The starting design is a 67-residue minibinder that lays two helices against its target, the RNA polymerase subunit sigma-24 from Bacteroidota.

Target sequence: MPQGDYKKLSDEELVFRYAQRSEQAAFTTLFERYGHLVYGICLKYLKDADTAKDAMQQIFIKLLEDLKRFKIDSFKPWLYQVSKNHCFMQLRKTVHEVSGEIDSEADMEFDDGWHHKIEQEQLLDDLELCITELAAEQQVCIRMFYLEKMSYADIAQRTGYTMLQVKSAIQNGKRNLKLKLEAKRKVST

Starting binder sequence: MSGMTKDEYIASYADKMASKAKEYKRKTKRYYEVIDLIKENGETDELDDEAMDLLLEVLALYRKLFQ

The two are predicted to dock like this:
Amino acid sequence: MPQGDYKKLSDEELVFRYAQRSEQAAFTTLFERYGHLVYGICLKYLKDADTAKDAMQQIFIKLLEDLKRFKIDSFKPWLYQVSKNHCFMQLRKTVHEVSGEIDSEADMEFDDGWHHKIEQEQLLDDLELCITELAAEQQVCIRMFYLEKMSYADIAQRTGYTMLQVKSAIQNGKRNLKLKLEAKRKVST
Amino acid sequence: MSGMTKDEYIASYADKMASKAKEYKRKTKRYYEVIDLIKENGETDELDDEAMDLLLEVLALYRKLFQ
Repeated sequence: MPQGDYKKLSDEELVFRYAQRSEQAAFTTLFERYGHLVYGICLKYLKDADTAKDAMQQIFIKLLEDLKRFKIDSFKPWLYQVSKNHCFMQLRKTVHEVSGEIDSEADMEFDDGWHHKIEQEQLLDDLELCITELAAEQQVCIRMFYLEKMSYADIAQRTGYTMLQVKSAIQNGKRNLKLKLEAKRKVST
Repeated sequence: MSGMTKDEYIASYADKMASKAKEYKRKTKRYYEVIDLIKENGETDELDDEAMDLLLEVLALYRKLFQ
């Protein structure tokens, strides 16, 4: 099966084709689909780009064998858990070697989210929330312009708005985001 | 995986991700100063258009790298 056709398959079909039929392109497709997720998890917990790089490599290299050895009902949740556990084992080893800190308190405070949350990124979470609170036209244009990197002309064509409406929505959207973000951040924790 | 072992392909991808993370950190240096000012004061008239553009660019880069 050509590589392009594998991209249309479900995770579970890809796992089956790799594990049972030795179709190597199925693994490549899973890796390309989820490499960024695993790296993000590793960066969230390990907090260092090069350490996260090494952990991601270790996880996927081990996966070459684990997909053939274990029956996996739901790939994405399983991969998330494998990645999280790998990072926790690494953190527990480091903590025990340095200070003997308690592991259960660290586990209790961690969220189930698969995206890395660092304290210095709390402002980005607030900004994302503020974007969801914008008026529809402002939210659409802010997302298209900043998050999707579309030009004013491309946004106008896609939305049916005039160029003036797009520019106004972005300008007003930015002003509203500033106000909302400042209000959220005044409450220090 | 044309011409590469799976190990080599995985390593190459991981190098790209680490480079993107380092670029993220480098591009966000000034952004951390803005964050600290907002956290310390709770009030700011000086979150100007350039700072908002920077924060939105950082958000876009973060989502691209870690979603």

The binder's first helix runs mostly along the target's N-terminal region, over Phe27, Phe31, Tyr39 and Phe60. Its second helix covers target Leu123, Leu124, Leu127, Tyr146 and Leu147, a largely nonpolar surface bordered by Lys174 and Lys178. All structures and binding effects here are computed, and none has been checked by experiment.

The first mutant changes binder aspartate 53 to tyrosine and is a much poorer predicted binder. Asp53, in the second helix, packs against target Tyr146, hydrogen-bonds to it, and forms a salt bridge with target Lys174. Tyrosine is uncharged and far bulkier, so it probably cannot keep this arrangement, although the mutant has no reliable modelled placement to confirm that.

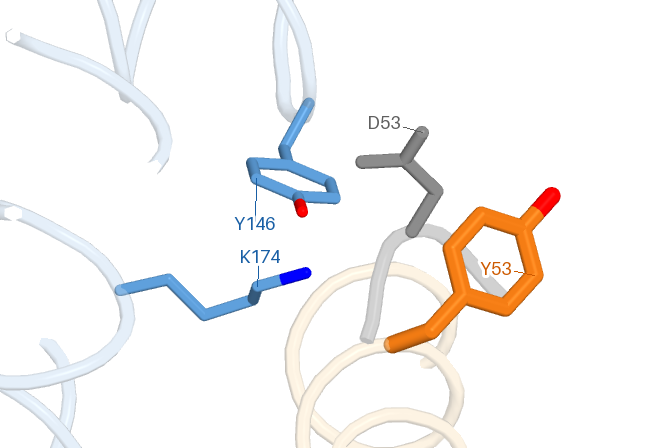
Aspartate 53 to tyrosine beside target Tyr146 and Lys174, with the old side chain gray, the new one orange and target residues blue. These views use one predicted model apiece and draw its polar contacts as dashes; the text goes by what most predictions agree on, which may be fewer bonds.

Changing binder phenylalanine 66 to glutamate is expected to reduce affinity. Phe66 lies at the end of the second helix, against target Leu43. Where the glutamate would sit is uncertain, but a carboxylate is a poor partner for leucine, and lost hydrophobic packing is a likely cause.

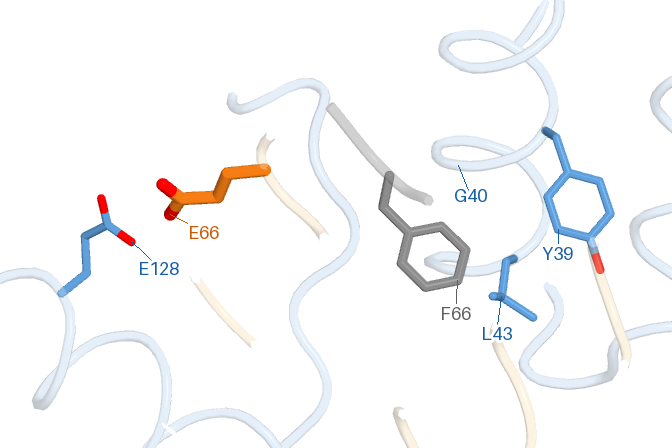
Phenylalanine 66 to glutamate, overlaid on the earlier pose, with target Tyr39, Gly40, Leu43 and Glu128.

Predicted affinity is also lower when binder valine 58 is changed to tyrosine. Val58 makes a compact contact from the second helix to target Leu124. The mutant's binding geometry is unresolved; one possibility is that the long phenolic side chain does not fit where valine does.

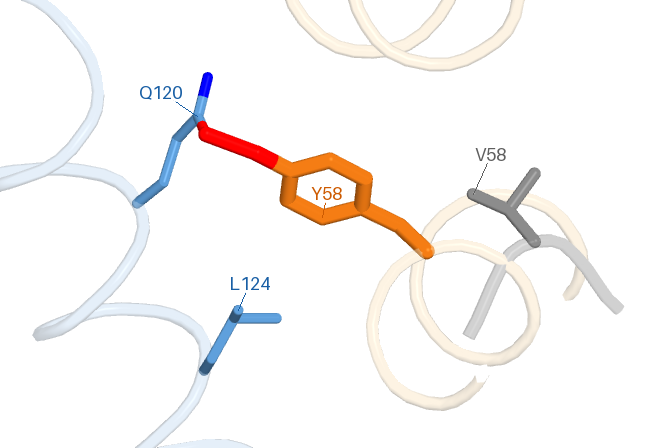
Valine 58 to tyrosine, with target Gln120 and Leu124.

Substituting binder leucine 56 to arginine gives a far poorer predicted binder. Leu56 reaches from the middle of the second helix into a site formed by target Leu127, Tyr146, Lys174 and Leu177. No dependable complex emerges for the mutant. Presumably arginine would bury a positive charge among nonpolar groups and next to a lysine.

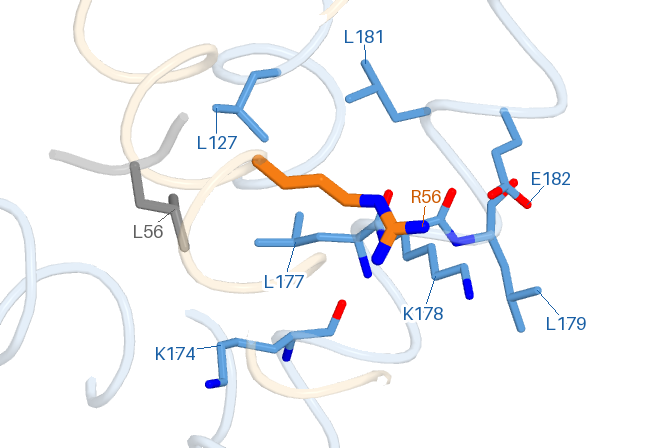
Leucine 56 to arginine, overlaid on the earlier pose, with target residues including Leu127, Lys174, Leu177 and Lys178.

The next mutant combines binder tyrosine 13 to glutamate, leucine 56 to lysine and alanine 60 to valine, and its predicted affinity is much lower. In the first helix, Tyr13 rests on target Phe31, Gly35 and Met56 and hydrogen-bonds to the backbone of His36. In the second, Ala60 touches target Leu147. The new contacts cannot be assigned, nor can the three effects be separated. Still, two packing residues become charged, and lysine at 56 plausibly meets the same difficulty as arginine.

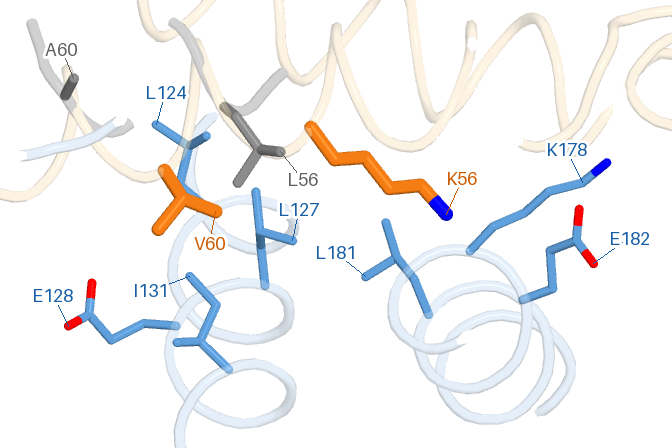
Leucine 56 to lysine and alanine 60 to valine, overlaid on the earlier pose, with target residues including Leu124, Leu127, Ile131 and Leu181.

Changing binder leucine 56 to phenylalanine makes a poorer predicted binder, though the loss is smaller than with arginine. This mutant also lacks a trustworthy placement. The comparison suggests that the site around target Leu127 and Leu177 selects for shape as well as hydrophobicity, with a flat ring fitting less well than branched leucine. The starting sequence remains the working design.

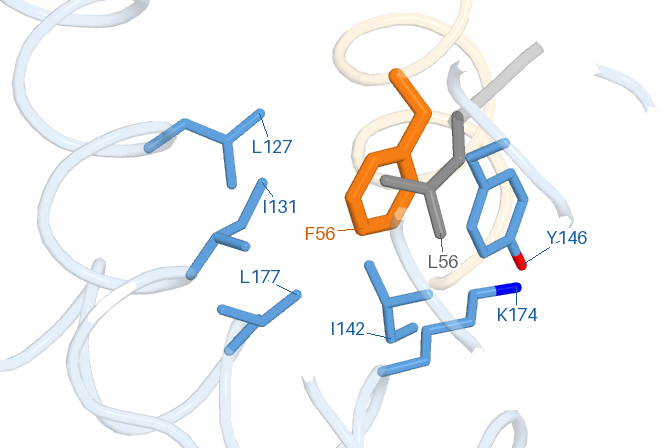
Leucine 56 to phenylalanine among target Leu127, Ile131, Ile142, Tyr146, Lys174 and Leu177.

The substitution of binder aspartate 45 to valine is expected to enhance affinity. Asp45, near the start of the second helix, only grazes target Lys178, and Val45 has no lasting target contact. Elsewhere, binder Ala18 gains packing with target Ala49, binder Leu65 with target Tyr39, and binder Tyr24 gains a hydrogen bond to target Gln120. Binder Tyr32 stops packing against that glutamine, and binder Lys39 is no longer near the like-charged target Arg185. Local contacts do not explain the gain, which may reflect a shift in how the binder sits. Val45 enters the working design.

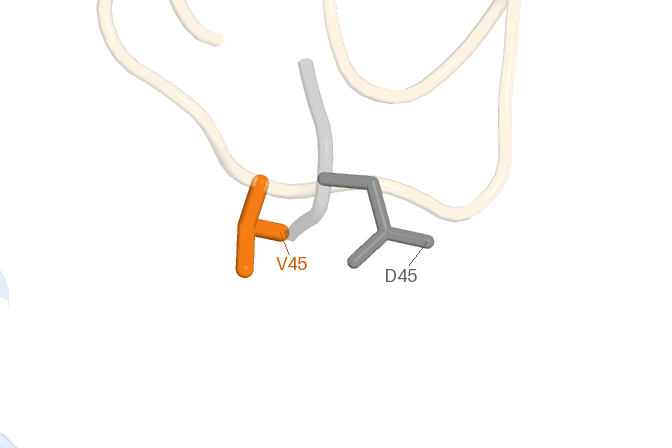
Aspartate 45 to valine, with the old binder overlaid on the new pose and no target residue near enough to draw.

On this background, binder lysine 6 to arginine, lysine 25 to glutamine and alanine 60 to glycine together give much lower predicted affinity. In the first helix, Lys6 hydrogen-bonds to target Gln24 and lies against Phe27 and Leu64, while Lys25 merely brushes target Trp114. The mutant cannot be positioned with confidence. Arginine may fit the lysine's site badly, and glycine both removes the methyl group touching target Leu147 and tends to destabilize helices, but no single cause is isolated.

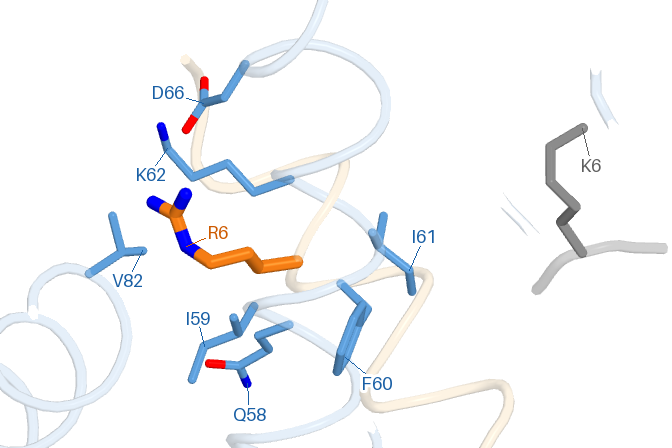
Lysine 6 to arginine, overlaid on the earlier pose, with target residues including Phe60, Ile61 and Lys62.

A mutant carrying binder aspartate 7 to asparagine, glutamate 46 to lysine and methionine 52 to phenylalanine is a much poorer predicted binder. Asp7, in the first helix, contacts target Ile61. In the second, Glu46 hardly reaches target Glu182, whereas Met52 nestles against target Lys174, Leu177 and Lys178. A rigid ring might not follow the contour that flexible methionine does. With three substitutions and no reliable complex, that remains conjecture.

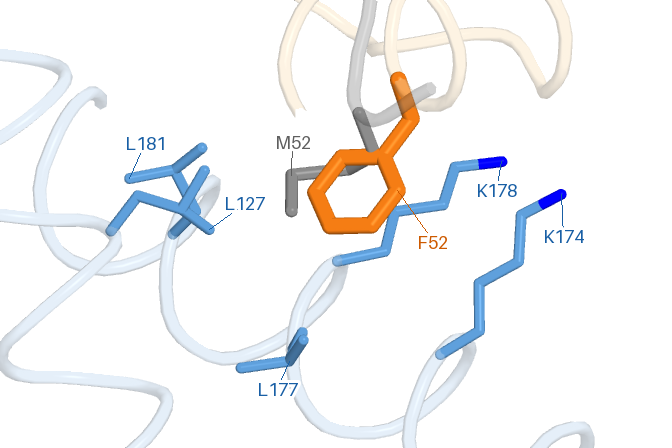
Methionine 52 to phenylalanine, with target Leu127, Lys174, Leu177, Lys178 and Leu181.

Combining binder tyrosine 32 to isoleucine, leucine 47 to asparagine and alanine 60 to glutamate gives a better predicted binder. The hydrogen bond from Tyr32, in the first helix, to target Gln120 disappears, as does the packing of Leu47, in the second, against target Lys178. Neither replacement keeps a steady contact. Glu60 retains alanine's contact with target Leu147 and extends to Tyr146 and Lys149.

Elsewhere, target Lys178 gains a salt bridge from binder Glu43 and packing from binder Asp48. Against this, Glu43 approaches the like-charged target Glu182, and binder Tyr24 loses its hydrogen bond to target Gln120. Broader packing at position 60 and acidic groups near target lysines may explain the gain, but the credit belongs to the set. All three substitutions join Val45 in the working design.

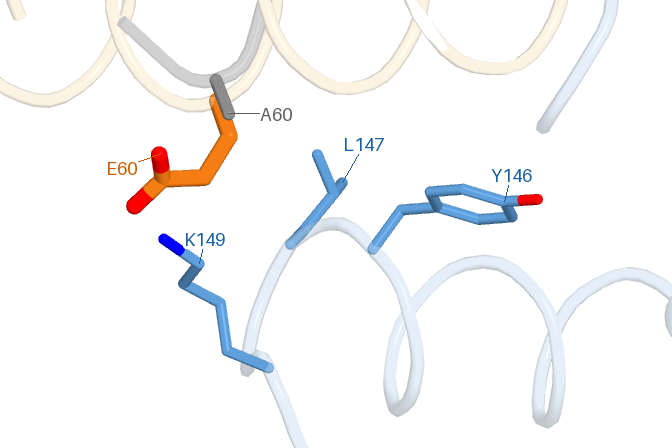
Alanine 60 to glutamate, with target Tyr146, Leu147 and Lys149.

Changing binder leucine 65 to phenylalanine is expected to reduce affinity sharply. Leu65, late in the second helix, leans on target Tyr39, whereas Phe65 finds no persistent partner. A new hydrogen bond from binder Tyr62 to target Glu121 apparently does not compensate. A larger hydrophobic side chain does not necessarily make more contact.

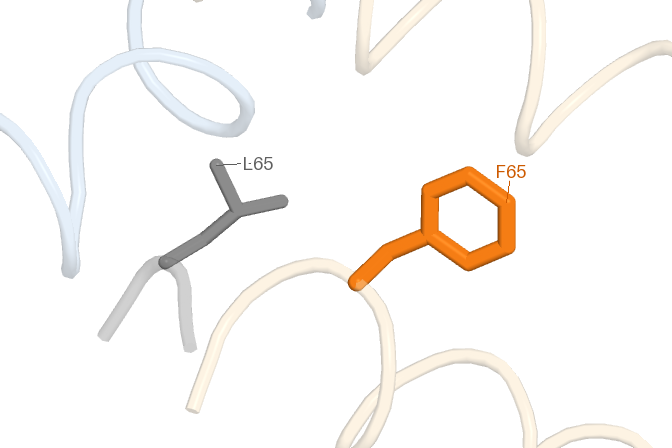
Leucine 65 to phenylalanine, with the old binder overlaid on the new pose and no target residue within drawing range.

With binder alanine 21 changed to leucine, predicted affinity is far lower. The methyl group of Ala21, in the first helix, fits against target Tyr39 and Leu43. The mutant has no well-defined bound position, but a reasonable inference is that leucine is too large for so close an approach.

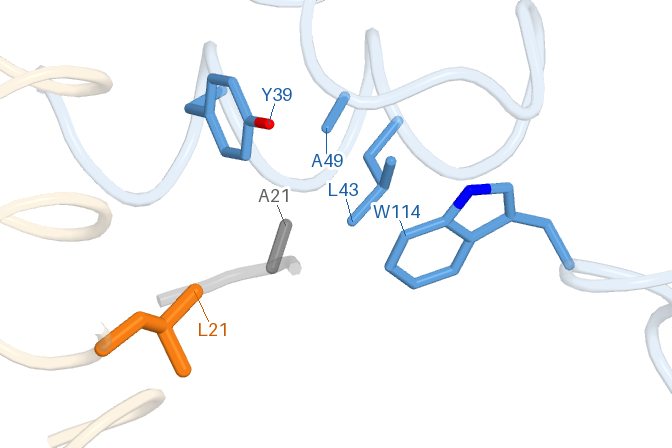
Alanine 21 to leucine, overlaid on the earlier pose, with target Tyr39, Leu43, Ala49 and Trp114.

Binder lysine 6 to threonine, isoleucine 10 to methionine and aspartate 53 to methionine together make a much poorer predicted binder. Thr6 only skims target Gln24 and Thr28, without lysine's hydrogen bond or packing. Ile10, in the first helix, contacts target Phe27, Phe31, Gln57 and Phe60, of which Met10 keeps Phe31 and Phe60. Met53 still touches target Tyr146 but loses the hydrogen bond to it and the salt bridge to Lys174.

Binder Asp48 and Leu56 also lose their packing with target Lys178 and Leu177, respectively, although binder Glu43 is no longer close to target Glu182. The decline probably reflects losses along both helices.

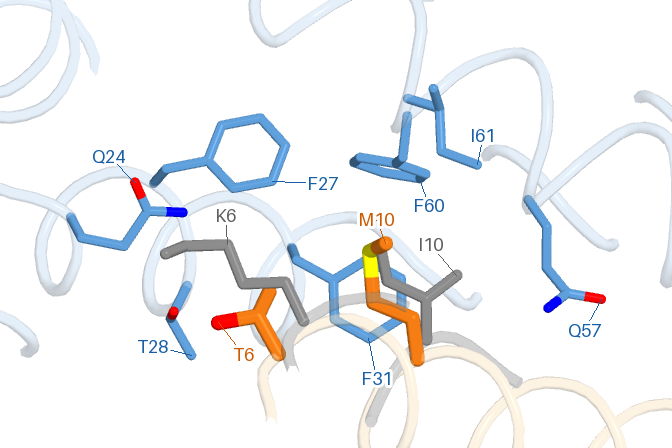
Isoleucine 10 to methionine and lysine 6 to threonine, with target residues including Gln24, Phe27, Phe31 and Phe60.

Predicted affinity is much lower for the mutant with binder isoleucine 10 to phenylalanine, alanine 21 to leucine and tyrosine 62 to tryptophan. Phe10 keeps target Phe27 but trades Phe31, Gln57 and Phe60 for Ile61 and Leu64. Leu21 keeps target Tyr39 and exchanges Leu43 for His36. In the second helix, Trp62 adds target His36 to the existing contact with Leu124.

Binder Met17 and Tyr24 gain packing with target Gly35 and Leu124, respectively, while binder Lys22 loses its salt bridge to target Asp50 and binder Tyr31 leaves target Leu123. The added bulk seems to displace the binder. Leu21 was already unfavorable alone, so the other two substitutions cannot be judged separately.

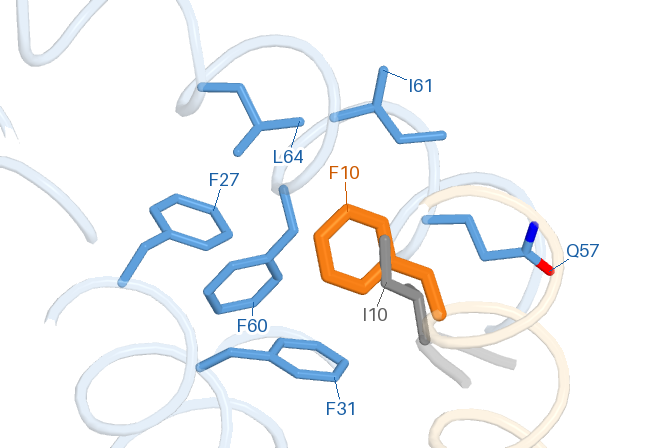
Isoleucine 10 to phenylalanine, with target Phe27, Phe31, Gln57, Phe60, Ile61 and Leu64.

Changing binder lysine 6 to methionine, aspartate 49 to arginine and leucine 65 to alanine is expected to reduce affinity greatly. The mutant's contacts are undetermined, but each substitution has a plausible cost. Methionine cannot reproduce lysine's hydrogen bond to target Gln24. Asp49, in the second helix, forms a salt bridge with target Lys174, which arginine would tend to repel. Alanine may be too short to reach target Tyr39.

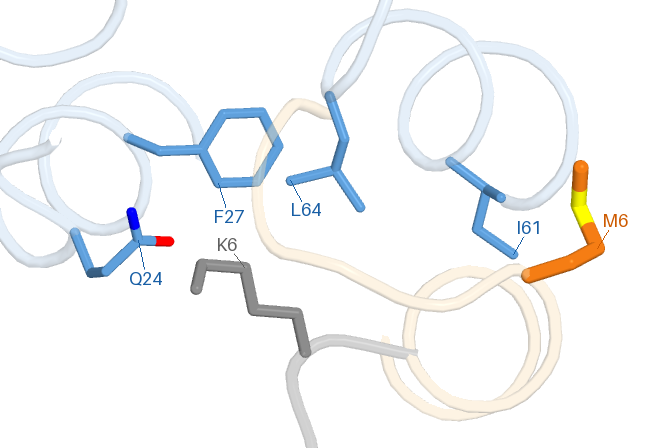
Lysine 6 to methionine, overlaid on the earlier pose, with target Gln24, Phe27, Ile61 and Leu64.

The best design overall carries tyrosine 32 to isoleucine, aspartate 45 to valine, leucine 47 to asparagine and alanine 60 to glutamate. It is a much better predicted binder than the start, and its interface is modelled with confidence.

Final binder sequence: MSGMTKDEYIASYADKMASKAKEYKRKTKRYIEVIDLIKENGETVENDDEAMDLLLEVLELYRKLFQ

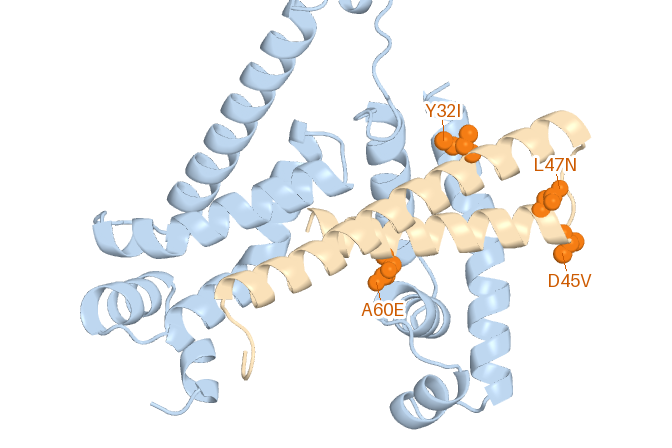
The final complex, with the target pale blue, the binder pale orange and the side chains that differ from the start as orange spheres.

Against this target, the predictions favor closely fitted side chains on both binder helices. On the first, Ile10 and Tyr13 cover the aromatic patch around target Phe31, and Lys6 supplies both packing and a hydrogen bond, though these positions were altered only in combination. Position 21 favors small alanine over leucine. On the second helix, the predictions favor leucine at 56 and 65, compact valine at 58 and hydrophobic phenylalanine at 66, with Met52, Leu55 and Leu59 extending the nonpolar face.

Around that face, the predictions favor acidic binder residues near the target's lysines. The clearest case is Asp53, which engages target Tyr146 and Lys174, and Glu43, Asp48, Asp49 and Glu60 fit the same pattern. Binder positions 32, 45 and 47 need no steady target contact. The changes to avoid are charge at the hydrophobic contacts, loss of the carboxylate at 53, and extra bulk at positions 21, 56, 58 and 65.